Target, tRNA-guanine(15) transglycosylase: MKIKSRHHLRGSESKRIQSAIEPFLEDPSLLRGLALEVAETDQDFDLILLKGRPVFMMVGDLPFFTVRGALEFAPARNRVVVDSGAVSFIINGADVMAPGIVEADPRIAPGEPVVIVEERHKKPLAIGIALLPGPEMRGSGKAVRSVHHVGDDLWKMGD

Starting minibinder, 65 residues: NIFRALLEYFKLLFKDSPEAFEELLEYLEENGIDVEKYMDEEPSNEVFDRFFELAMEFYEEYLSR

Backbone model:
Amino acid sequence: MKIKSRHHLRGSESKRIQSAIEPFLEDPSLLRGLALEVAETDQDFDLILLKGRPVFMMVGDLPFFTVRGALEFAPARNRVVVDSGAVSFIINGADVMAPGIVEADPRIAPGEPVVIVEERHKKPLAIGIALLPGPEMRGSGKAVRSVHHVGDDLWKMGD
Amino acid sequence: NIFRALLEYFKLLFKDSPEAFEELLEYLEENGIDVEKYMDEEPSNEVFDRFFELAMEFYEEYLSR
């Protein structure tokens, strides 16, 4: 993964990104005063950088956290909690299957980005897209499509 | 290598305490994880699961200090 271009976010673009991220935070003021850059990559999505670290990513048209961003900002919404037995599969890029889910935010709607967290301390491991509503996540089948995880190319850019 | 990436992840969880991170490495070795081997060689899922379990156990102990 390579950055092709980058520039500081200004004006309405910055406001649009912040407005999309704010609903996931208990304290939206964490976003105030940040010097953010948008980076165009050679992949299907753009990244938002804070001090050179990718903290947000575009999931389709929706801004959301990277794993590093989720570690920094600790989002309170759209969390999907997986059991410890699922961790190795998830950080190898596997989709999250319903049997591996301990609990999920009931507010999650299909198509929304989610933060995949481990069950012991709720620490972020991966980012995905919900395939099921939050209340149905513990049912059967594929619940979350994997987009980004610890150890992938995006994670490695944060070095 | 995923083993390296997860060690970096835990280093962030310890808020970059070199002492705690070094203690984690010692804890892993004491419990049968050959850290030197897995820095360059992909672990099996079984080794990975044990690594993650041990690291989270150490993290819980660290938080209790």
């Amino acid at each position: 993964m390579k950055i092709k271009s980058r520039h500081h976010l200004r004006g309405s673009e910055s406001k649009r990104i912040q407005s999309a991220i704010e609903p996931f935070l208990e304290d939206p003021s964490l976003l105030r005063g940040l010097a953010l850059e948008v980076a165009e990559t050679d992949q299907d999505f753009d990244l938002i950088l804070l001090k050179g670290r990718p903290v947000f990513m575009m999931v389709g048209d929706l801004p959301f956290f990277t794993v590093r961003g989720a570690l920094e900002f600790a989002p309170a919404r759209n969390r999907v909690v997986v059991d410890s037995g699922a961790v190795s599969f998830i950080i190898n890029g596997a989709d999250v299957m319903a049997p591996g889910i301990v609990e999920a935010d009931p507010r999650i709607a299909p198509g929304e980005p989610v933060v995949i967290v481990e069950e012991r301390h709720k620490k972020p491991l991966a980012i995905g897209i919900a395939l099921l509503p939050g209340p149905e996540m513990r049912g059967s089948g594929k619940a979350v499509r994997s987009v980004h995880h610890v150890g992938d190319d995006l994670w490695k850019m944060g070095d | 290598n995923i083993f390296r990436a997860l060690l970096e992840y835990f280093k962030l969880l310890f808020k970059d305490s070199p002492e705690a991170f070094e203690e984690l490495l010692e804890y892993l070795e004491e419990n049968g994880i050959d850290v030197e081997k897995y820095m360059d060689e992909e672990p099996s899922n079984e080794v990975f699961d044990r690594f993650f379990e041990l690291a989270m156990e150490f993290y819980e102990e660290y938080l209790s200090r």

The site on the target includes a helical stretch carrying Val87, Ser88 and Ile91, a polar loop carrying Arg120, His121 and Lys123, and a hydrophobic patch made of Leu71, Pro124, Leu125, Val150 and Trp155. The binder meets these with helices 1 and 4. All structures and outcomes here are computed, and none has been confirmed by experiment. Each design makes one or more swaps in the best binder so far, the working design, and is compared with it.

L6I changes a helix 1 leucine that rests against target Ile91. Relative to the starting sequence, it is predicted to be beneficial for binding, so it becomes the working design. Ile6 touches the same residue, so the contacts don't explain the gain, though the branched shape may fit better.

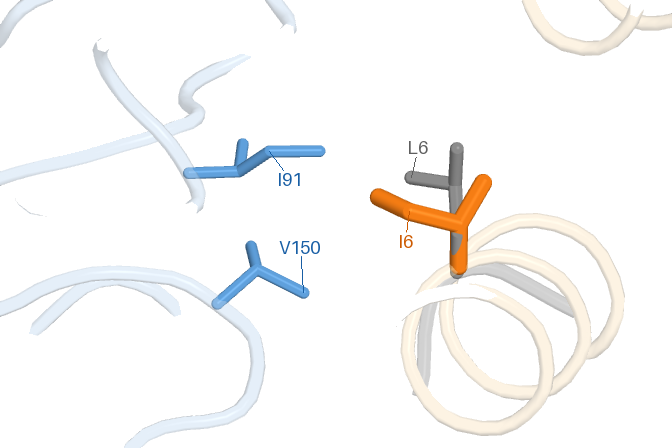
L6I near target Ile91 and Val150, with the old side chain in gray, the new one in orange and target residues in blue. The close-ups each come from a single predicted structure, whose polar contacts are dashed; only those that persist from model to model count as bonds in the text.

P43I replaces a binder loop proline that has no consistent contact with the target. Here's the takeaway: predicted binding improves, and the swap is kept. Ile43 also stays off the target, but binder Asn45 now touches target Ser88, while binder Ile6 leaves target Ile91. Removing the rigid proline may let nearby helix 4 settle differently.

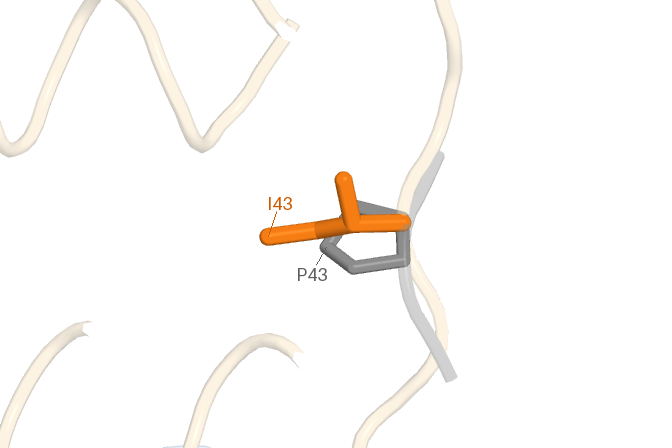
P43I, with no target residue near enough to be drawn.

Y9Q+D49S alters both contact helices. Binder Tyr9 sits in the hydrophobic patch and hydrogen-bonds to the backbone of target Pro124, while binder Asp49 started out hydrogen-bonded to target Ser88. If this pair is introduced, binding is expected to weaken sharply, so it is dropped. The prediction gives no reliable placement for the binder. Losing the aromatic ring is the likelier cause, but this design cannot separate the swaps.

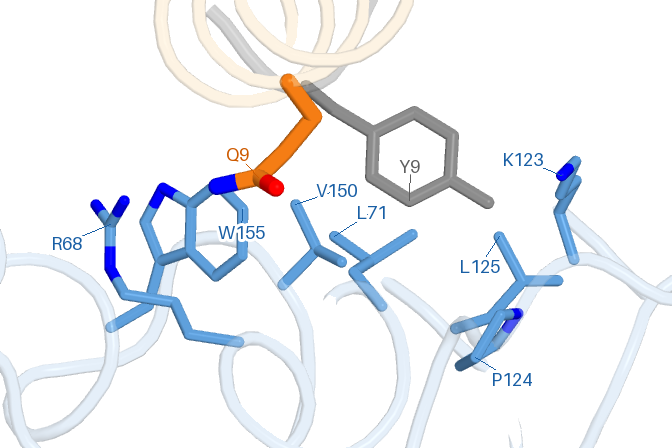
Y9Q laid onto the earlier design's pose, among target residues including Leu71, Pro124, Leu125, Val150 and Trp155.

F48W enlarges a helix 4 ring that lies across target Val87, Ser88 and Ile91. Grafting it onto the working design greatly loosens the modelled grip, and Phe48 stays. Trp48 keeps the latter two contacts but loses Val87. Binder Asn45 and Asp49 also let go of target Ser88, and binder Phe52 leaves target Leu125, suggesting that the bulky indole displaces the helix.

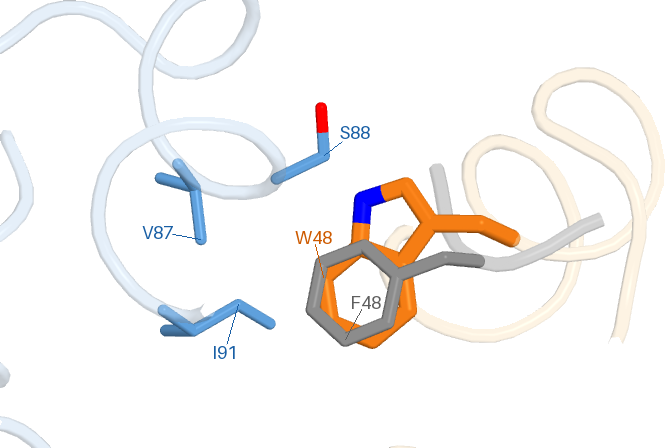
F48W beside target Val87, Ser88 and Ile91.

E8Q+E60D changes two acidic residues. On helix 1, Glu8 forms a salt bridge with target Arg68, touches and hydrogen-bonds to target Trp155, and lies near the like-charged target Asp159. On helix 4, Glu60 leans on target His121. The pair is predicted to be neutral for binding and is not adopted. Gln8 keeps only the hydrogen bond, while Asp60 keeps its contact and adds a salt bridge to target Arg120. Neutralizing position 8 removes both an attraction and a repulsion, so gains and losses may cancel.

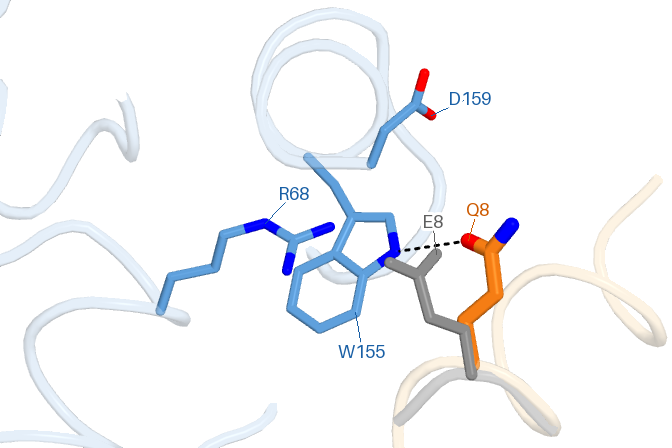
E8Q with target Arg68, Trp155 and Asp159.

L63F replaces a leucine near the end of helix 4 that only grazes target His121. The takeaway is that computed binding deteriorates, so leucine stays. Phe63 finds no lasting contact, and binder Asn45 loses target Ser88. The larger ring seems to have nothing to rest on at this edge of the site.

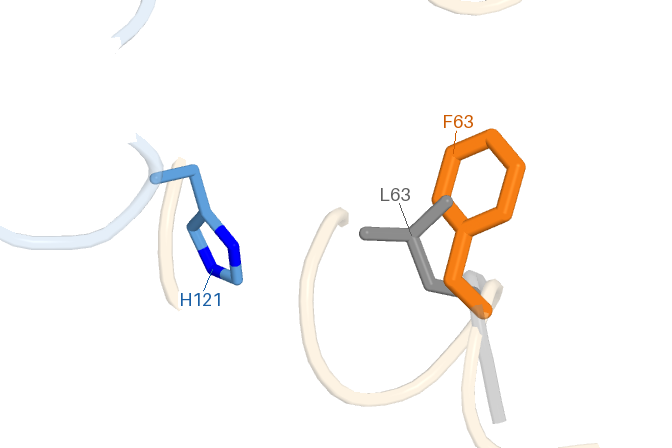
L63F near target His121.

M56N+E57D changes neighbors on helix 4, where Met56 lies against target Glu118 and Arg120, and Glu57 just brushes that arginine. With both swaps introduced, binding is predicted to improve, and both are carried forward. Asn56 touches target Arg120 and His121 and hydrogen-bonds to the histidine, while Asp57 forms a salt bridge with the arginine. Binder Phe52 picks up target Glu118, though binder Asp49 loses its hydrogen bond to target Ser88. Short polar side chains plausibly suit this polar loop, but neither swap can take the credit alone.

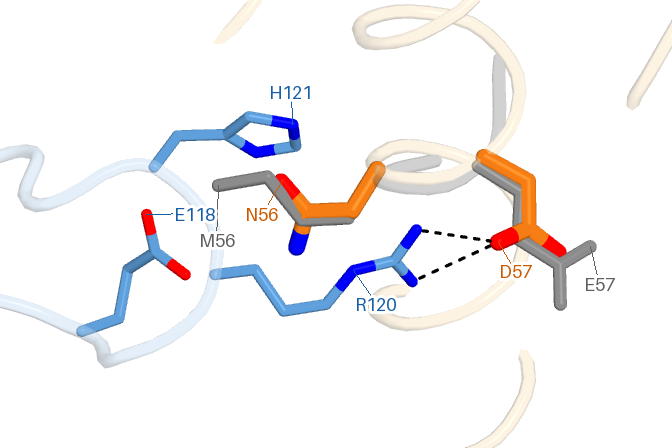
M56N+E57D facing target Glu118, Arg120 and His121.

D57S removes the binder carboxylate paired with target Arg120. Putting it into the working design loosens the predicted grip, so Asp57 stays. Ser57 still hydrogen-bonds to the arginine, and binder Asn56 gains a backbone hydrogen bond with target His121. These apparently don't make up for the lost charge pairing.

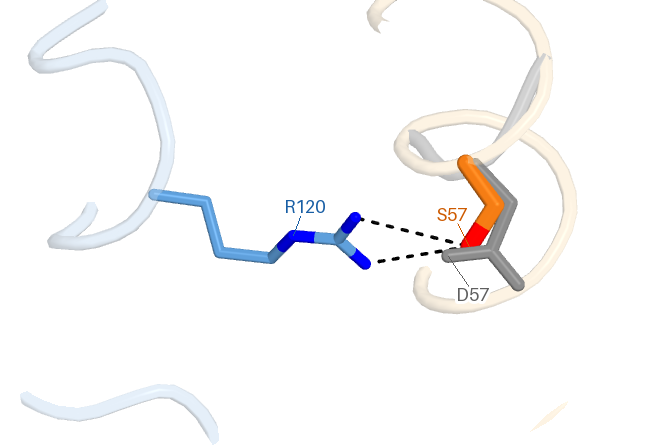
D57S next to target Arg120.

D49K reverses the charge of a helix 4 residue that now only skims target Ser88. The computed effect on binding is neutral, and the working design is unchanged. Lys49 has no stable partner. Elsewhere, binder Ile6 trades target Val150 for Ile91, binder Asn45 hydrogen-bonds to target Ser88, and binder Glu8 loses its salt bridge to target Arg68 and its packing against target Trp155. Position 49 probably contributes little at this stage.

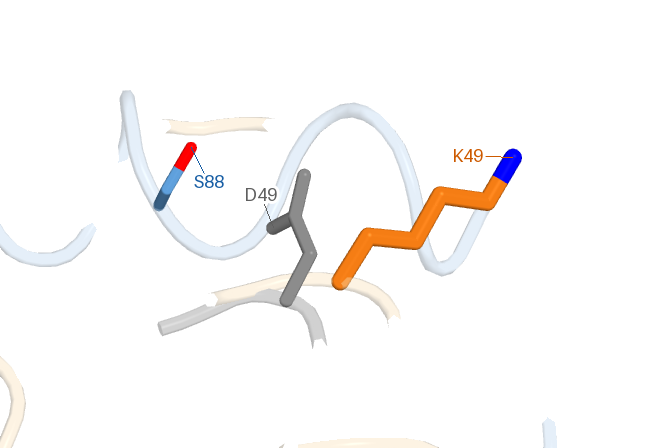
D49K near target Ser88.

L12Y replaces a helix 1 leucine that touches target Trp155. Here's the takeaway: modelled binding improves, and Tyr12 joins the working design. It reaches target Arg68 and Leu71 as well as Trp155, so the larger side chain likely helps by covering more surface. Binder Ile2, Ile6 and Tyr9 gain contacts with target Ser88, Ile91 and Lys123, respectively. In exchange, Ile6 leaves target Val150, and binder Glu8 loses its polar links to target Arg68 and Trp155.

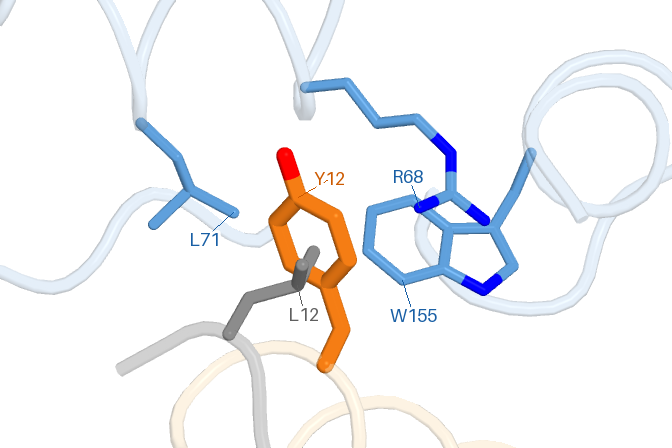
L12Y with target Arg68, Leu71 and Trp155.

F10P changes a helix 1 phenylalanine that lies against target Lys123. If it is introduced, binding is expected to weaken drastically, and it is not kept. No dependable bound arrangement emerges. Proline lacks the backbone NH that a helix needs for hydrogen bonding, so it probably distorts the segment carrying binder Tyr9 and Tyr12, besides removing a contact.

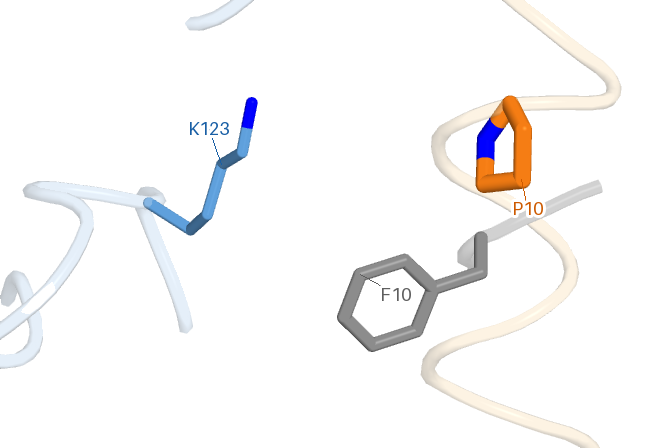
F10P beside target Lys123.

Y12W exchanges the binder tyrosine spanning target Arg68, Leu71 and Trp155 for a larger aromatic. Grafting it on loosens the computed grip, so Tyr12 stays. Trp12 keeps target Leu71 and reaches Glu72 but loses the other two partners. Among other shifts, binder Tyr9 and Phe10 stop packing against target Lys123, although Tyr9 gains a hydrogen bond to its backbone. The indole may be too wide to lie where tyrosine does.

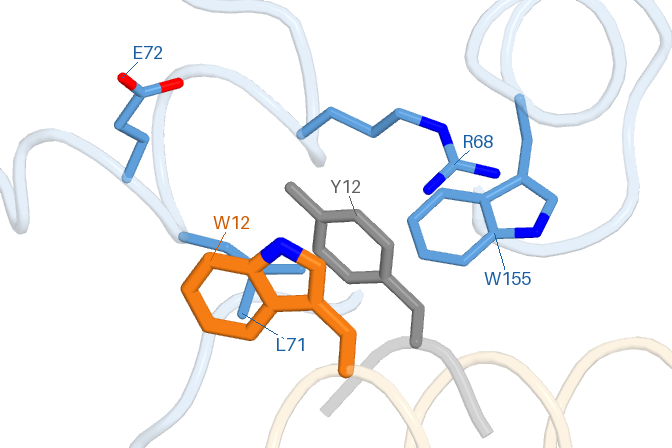
Y12W among target Arg68, Leu71, Glu72 and Trp155.

F52K replaces a helix 4 ring that contacts target Val87 and Glu118. It is predicted to be highly detrimental to binding and is set aside. The binder can no longer be placed with confidence. Lysine could in principle pair with the glutamate, but losing the ring and putting a charge beside the valine probably costs much more.

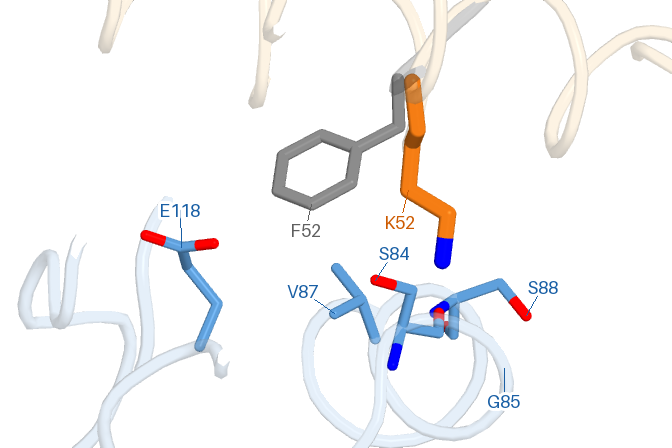
F52K laid onto the earlier design's pose, near target Ser84, Gly85, Val87, Ser88 and Glu118.

Y12F+F48M takes the hydroxyl from binder Tyr12, which touches target Arg68, Leu71 and Trp155, and the ring from binder Phe48, which touches target Val87 and Ser88. The takeaway is that predicted binding deteriorates severely, so neither swap is kept. Phe12 holds only target Leu71, Met48 trades target Val87 for Ile91, and binder Tyr9 loses target Leu125. Both helices seem to shift, and the loss can't be assigned to either swap alone.

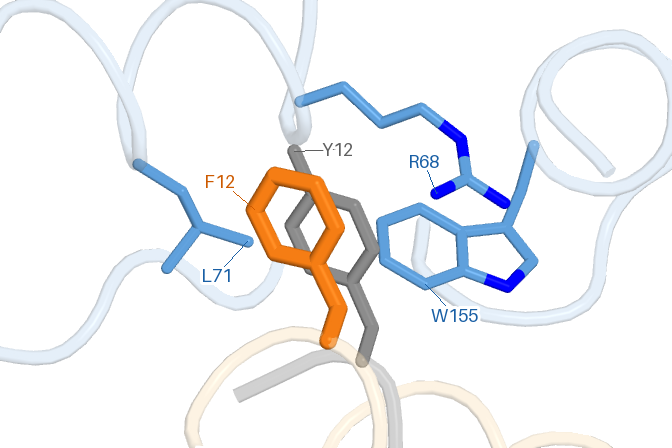
Y12F with target Arg68, Leu71 and Trp155.

Y9D replaces the binder tyrosine that now contacts target Lys123, Leu125, Val150 and Trp155 and hydrogen-bonds to the Pro124 backbone. With aspartate there, binding is expected to be far weaker, and Tyr9 stays. The prediction settles on no trustworthy complex. A short, charged side chain is unlikely to fill this hydrophobic patch, and it cannot donate a hydrogen bond as the tyrosine hydroxyl can.

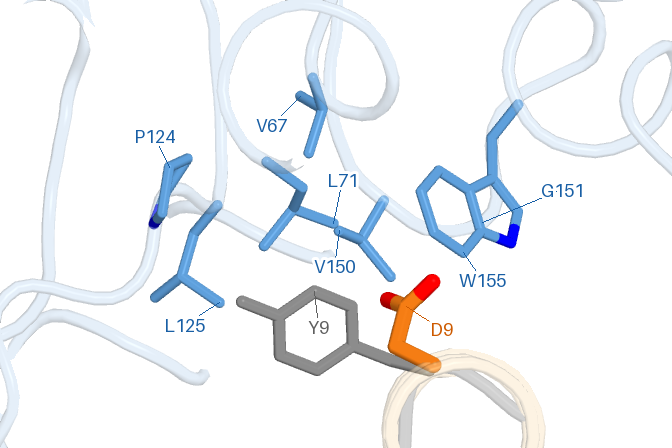
Y9D laid onto the earlier design's pose, among target residues including Pro124, Leu125, Val150 and Trp155.

E60D, this time alone, shortens a binder side chain that now forms a salt bridge with target Arg120. Adding it leaves the modelled grip essentially unchanged, so Glu60 stays. Asp60 keeps the bridge and also touches and hydrogen-bonds to target His121. Either acid seems to serve, and the extra contacts bring no clear gain.

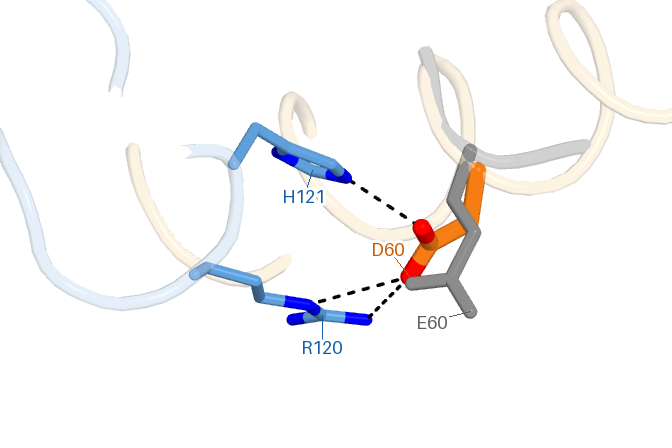
E60D beside target Arg120 and His121.

F48I+N56T makes two swaps on helix 4. Phe48 rests on target Val87 and Ser88, while Asn56 touches target Arg120 and His121 and now hydrogen-bonds to target Lys123. The pair is predicted to be strongly detrimental to binding and is dropped. Ile48 keeps only the serine contact, and Thr56 keeps its packing but loses the hydrogen bond. Either loss could contribute.

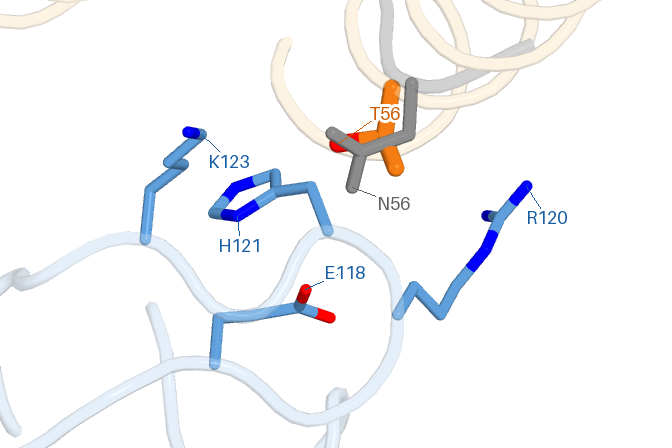
N56T with target Glu118, Arg120, His121 and Lys123.

F48L changes only the binder ring on target Val87 and Ser88. Here's the takeaway: computed binding deteriorates steeply, and Phe48 stays. Leu48 touches just the serine, while binder Tyr9 loses target Leu125 and binder Tyr12 loses target Trp155. Being hydrophobic is apparently not enough here, and a changed fit seems to spread to helix 1.

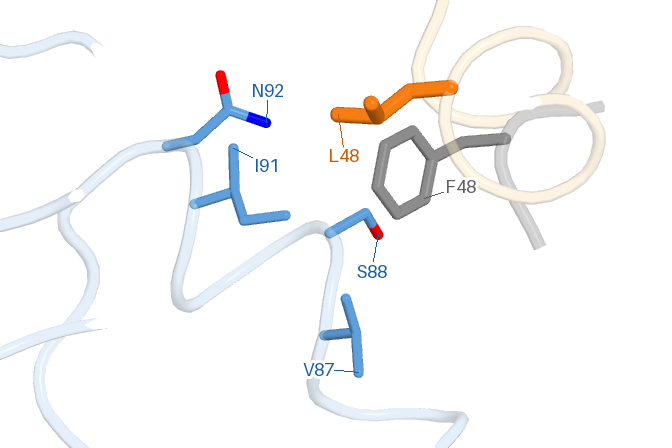
F48L near target Val87, Ser88, Ile91 and Asn92.

F48Q puts an amide in place of that same ring on target Val87 and Ser88. If it is introduced, binding is predicted to weaken greatly, so it is not adopted. Gln48 touches target Ser88 and hydrogen-bonds to its backbone and to target Asn92, but misses Val87. Binder Tyr12 again loses target Trp155. The new hydrogen bonds seem a poor substitute for the ring's packing.

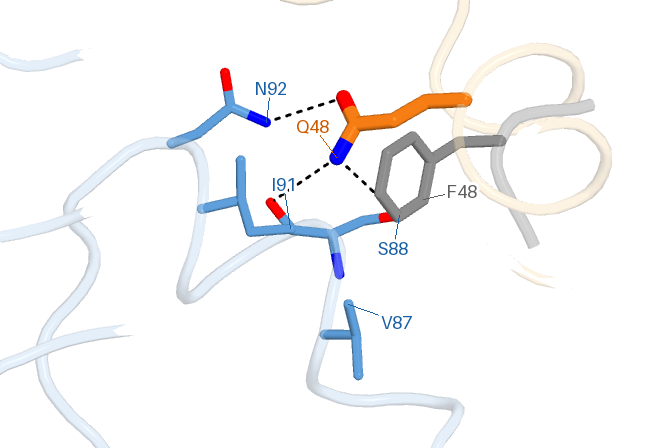
F48Q near target Val87, Ser88, Ile91 and Asn92.

The best design overall carries L6I+L12Y+P43I+M56N+E57D. It has a confidently modelled interface and is predicted to bind far better than the start.

Its sequence: NIFRAILEYFKYLFKDSPEAFEELLEYLEENGIDVEKYMDEEISNEVFDRFFELANDFYEEYLSR

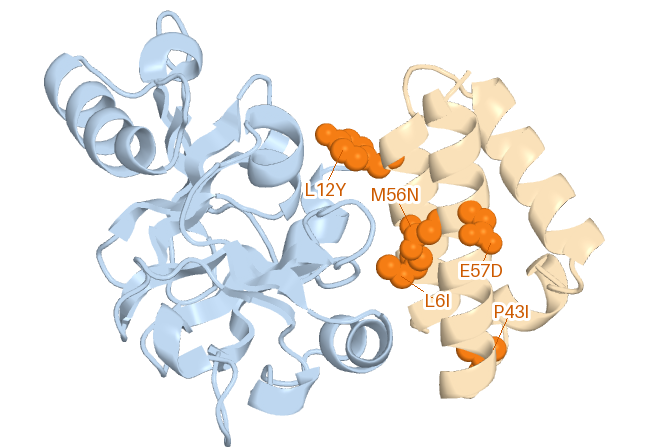
The whole final complex, with the target in pale blue, the binder in pale orange and side chains that differ from the start as orange spheres.

Against this target, the predictions favor a binder built around aromatic side chains of particular shapes. On helix 1, Tyr9 fills the hydrophobic patch and hydrogen-bonds to the backbone of target Pro124, while Tyr12 covers target Arg68, Leu71 and Trp155. On helix 4, Phe48 and Phe52 both rest on target Val87. Every design that replaces Phe48 loses that residue's contact with the valine and fares far worse.

Facing the target's polar loop, the predictions favor Asn56 together with a negatively charged Asp57, and either acid at binder position 60. Isoleucine is preferred at binder positions 6 and 43, for less clear reasons, and position 49 tolerates a charge reversal. They argue against polar or charged replacements for the binder's rings at 9, 48 and 52, proline within helix 1, tryptophan at 12 or 48, and phenylalanine at 63.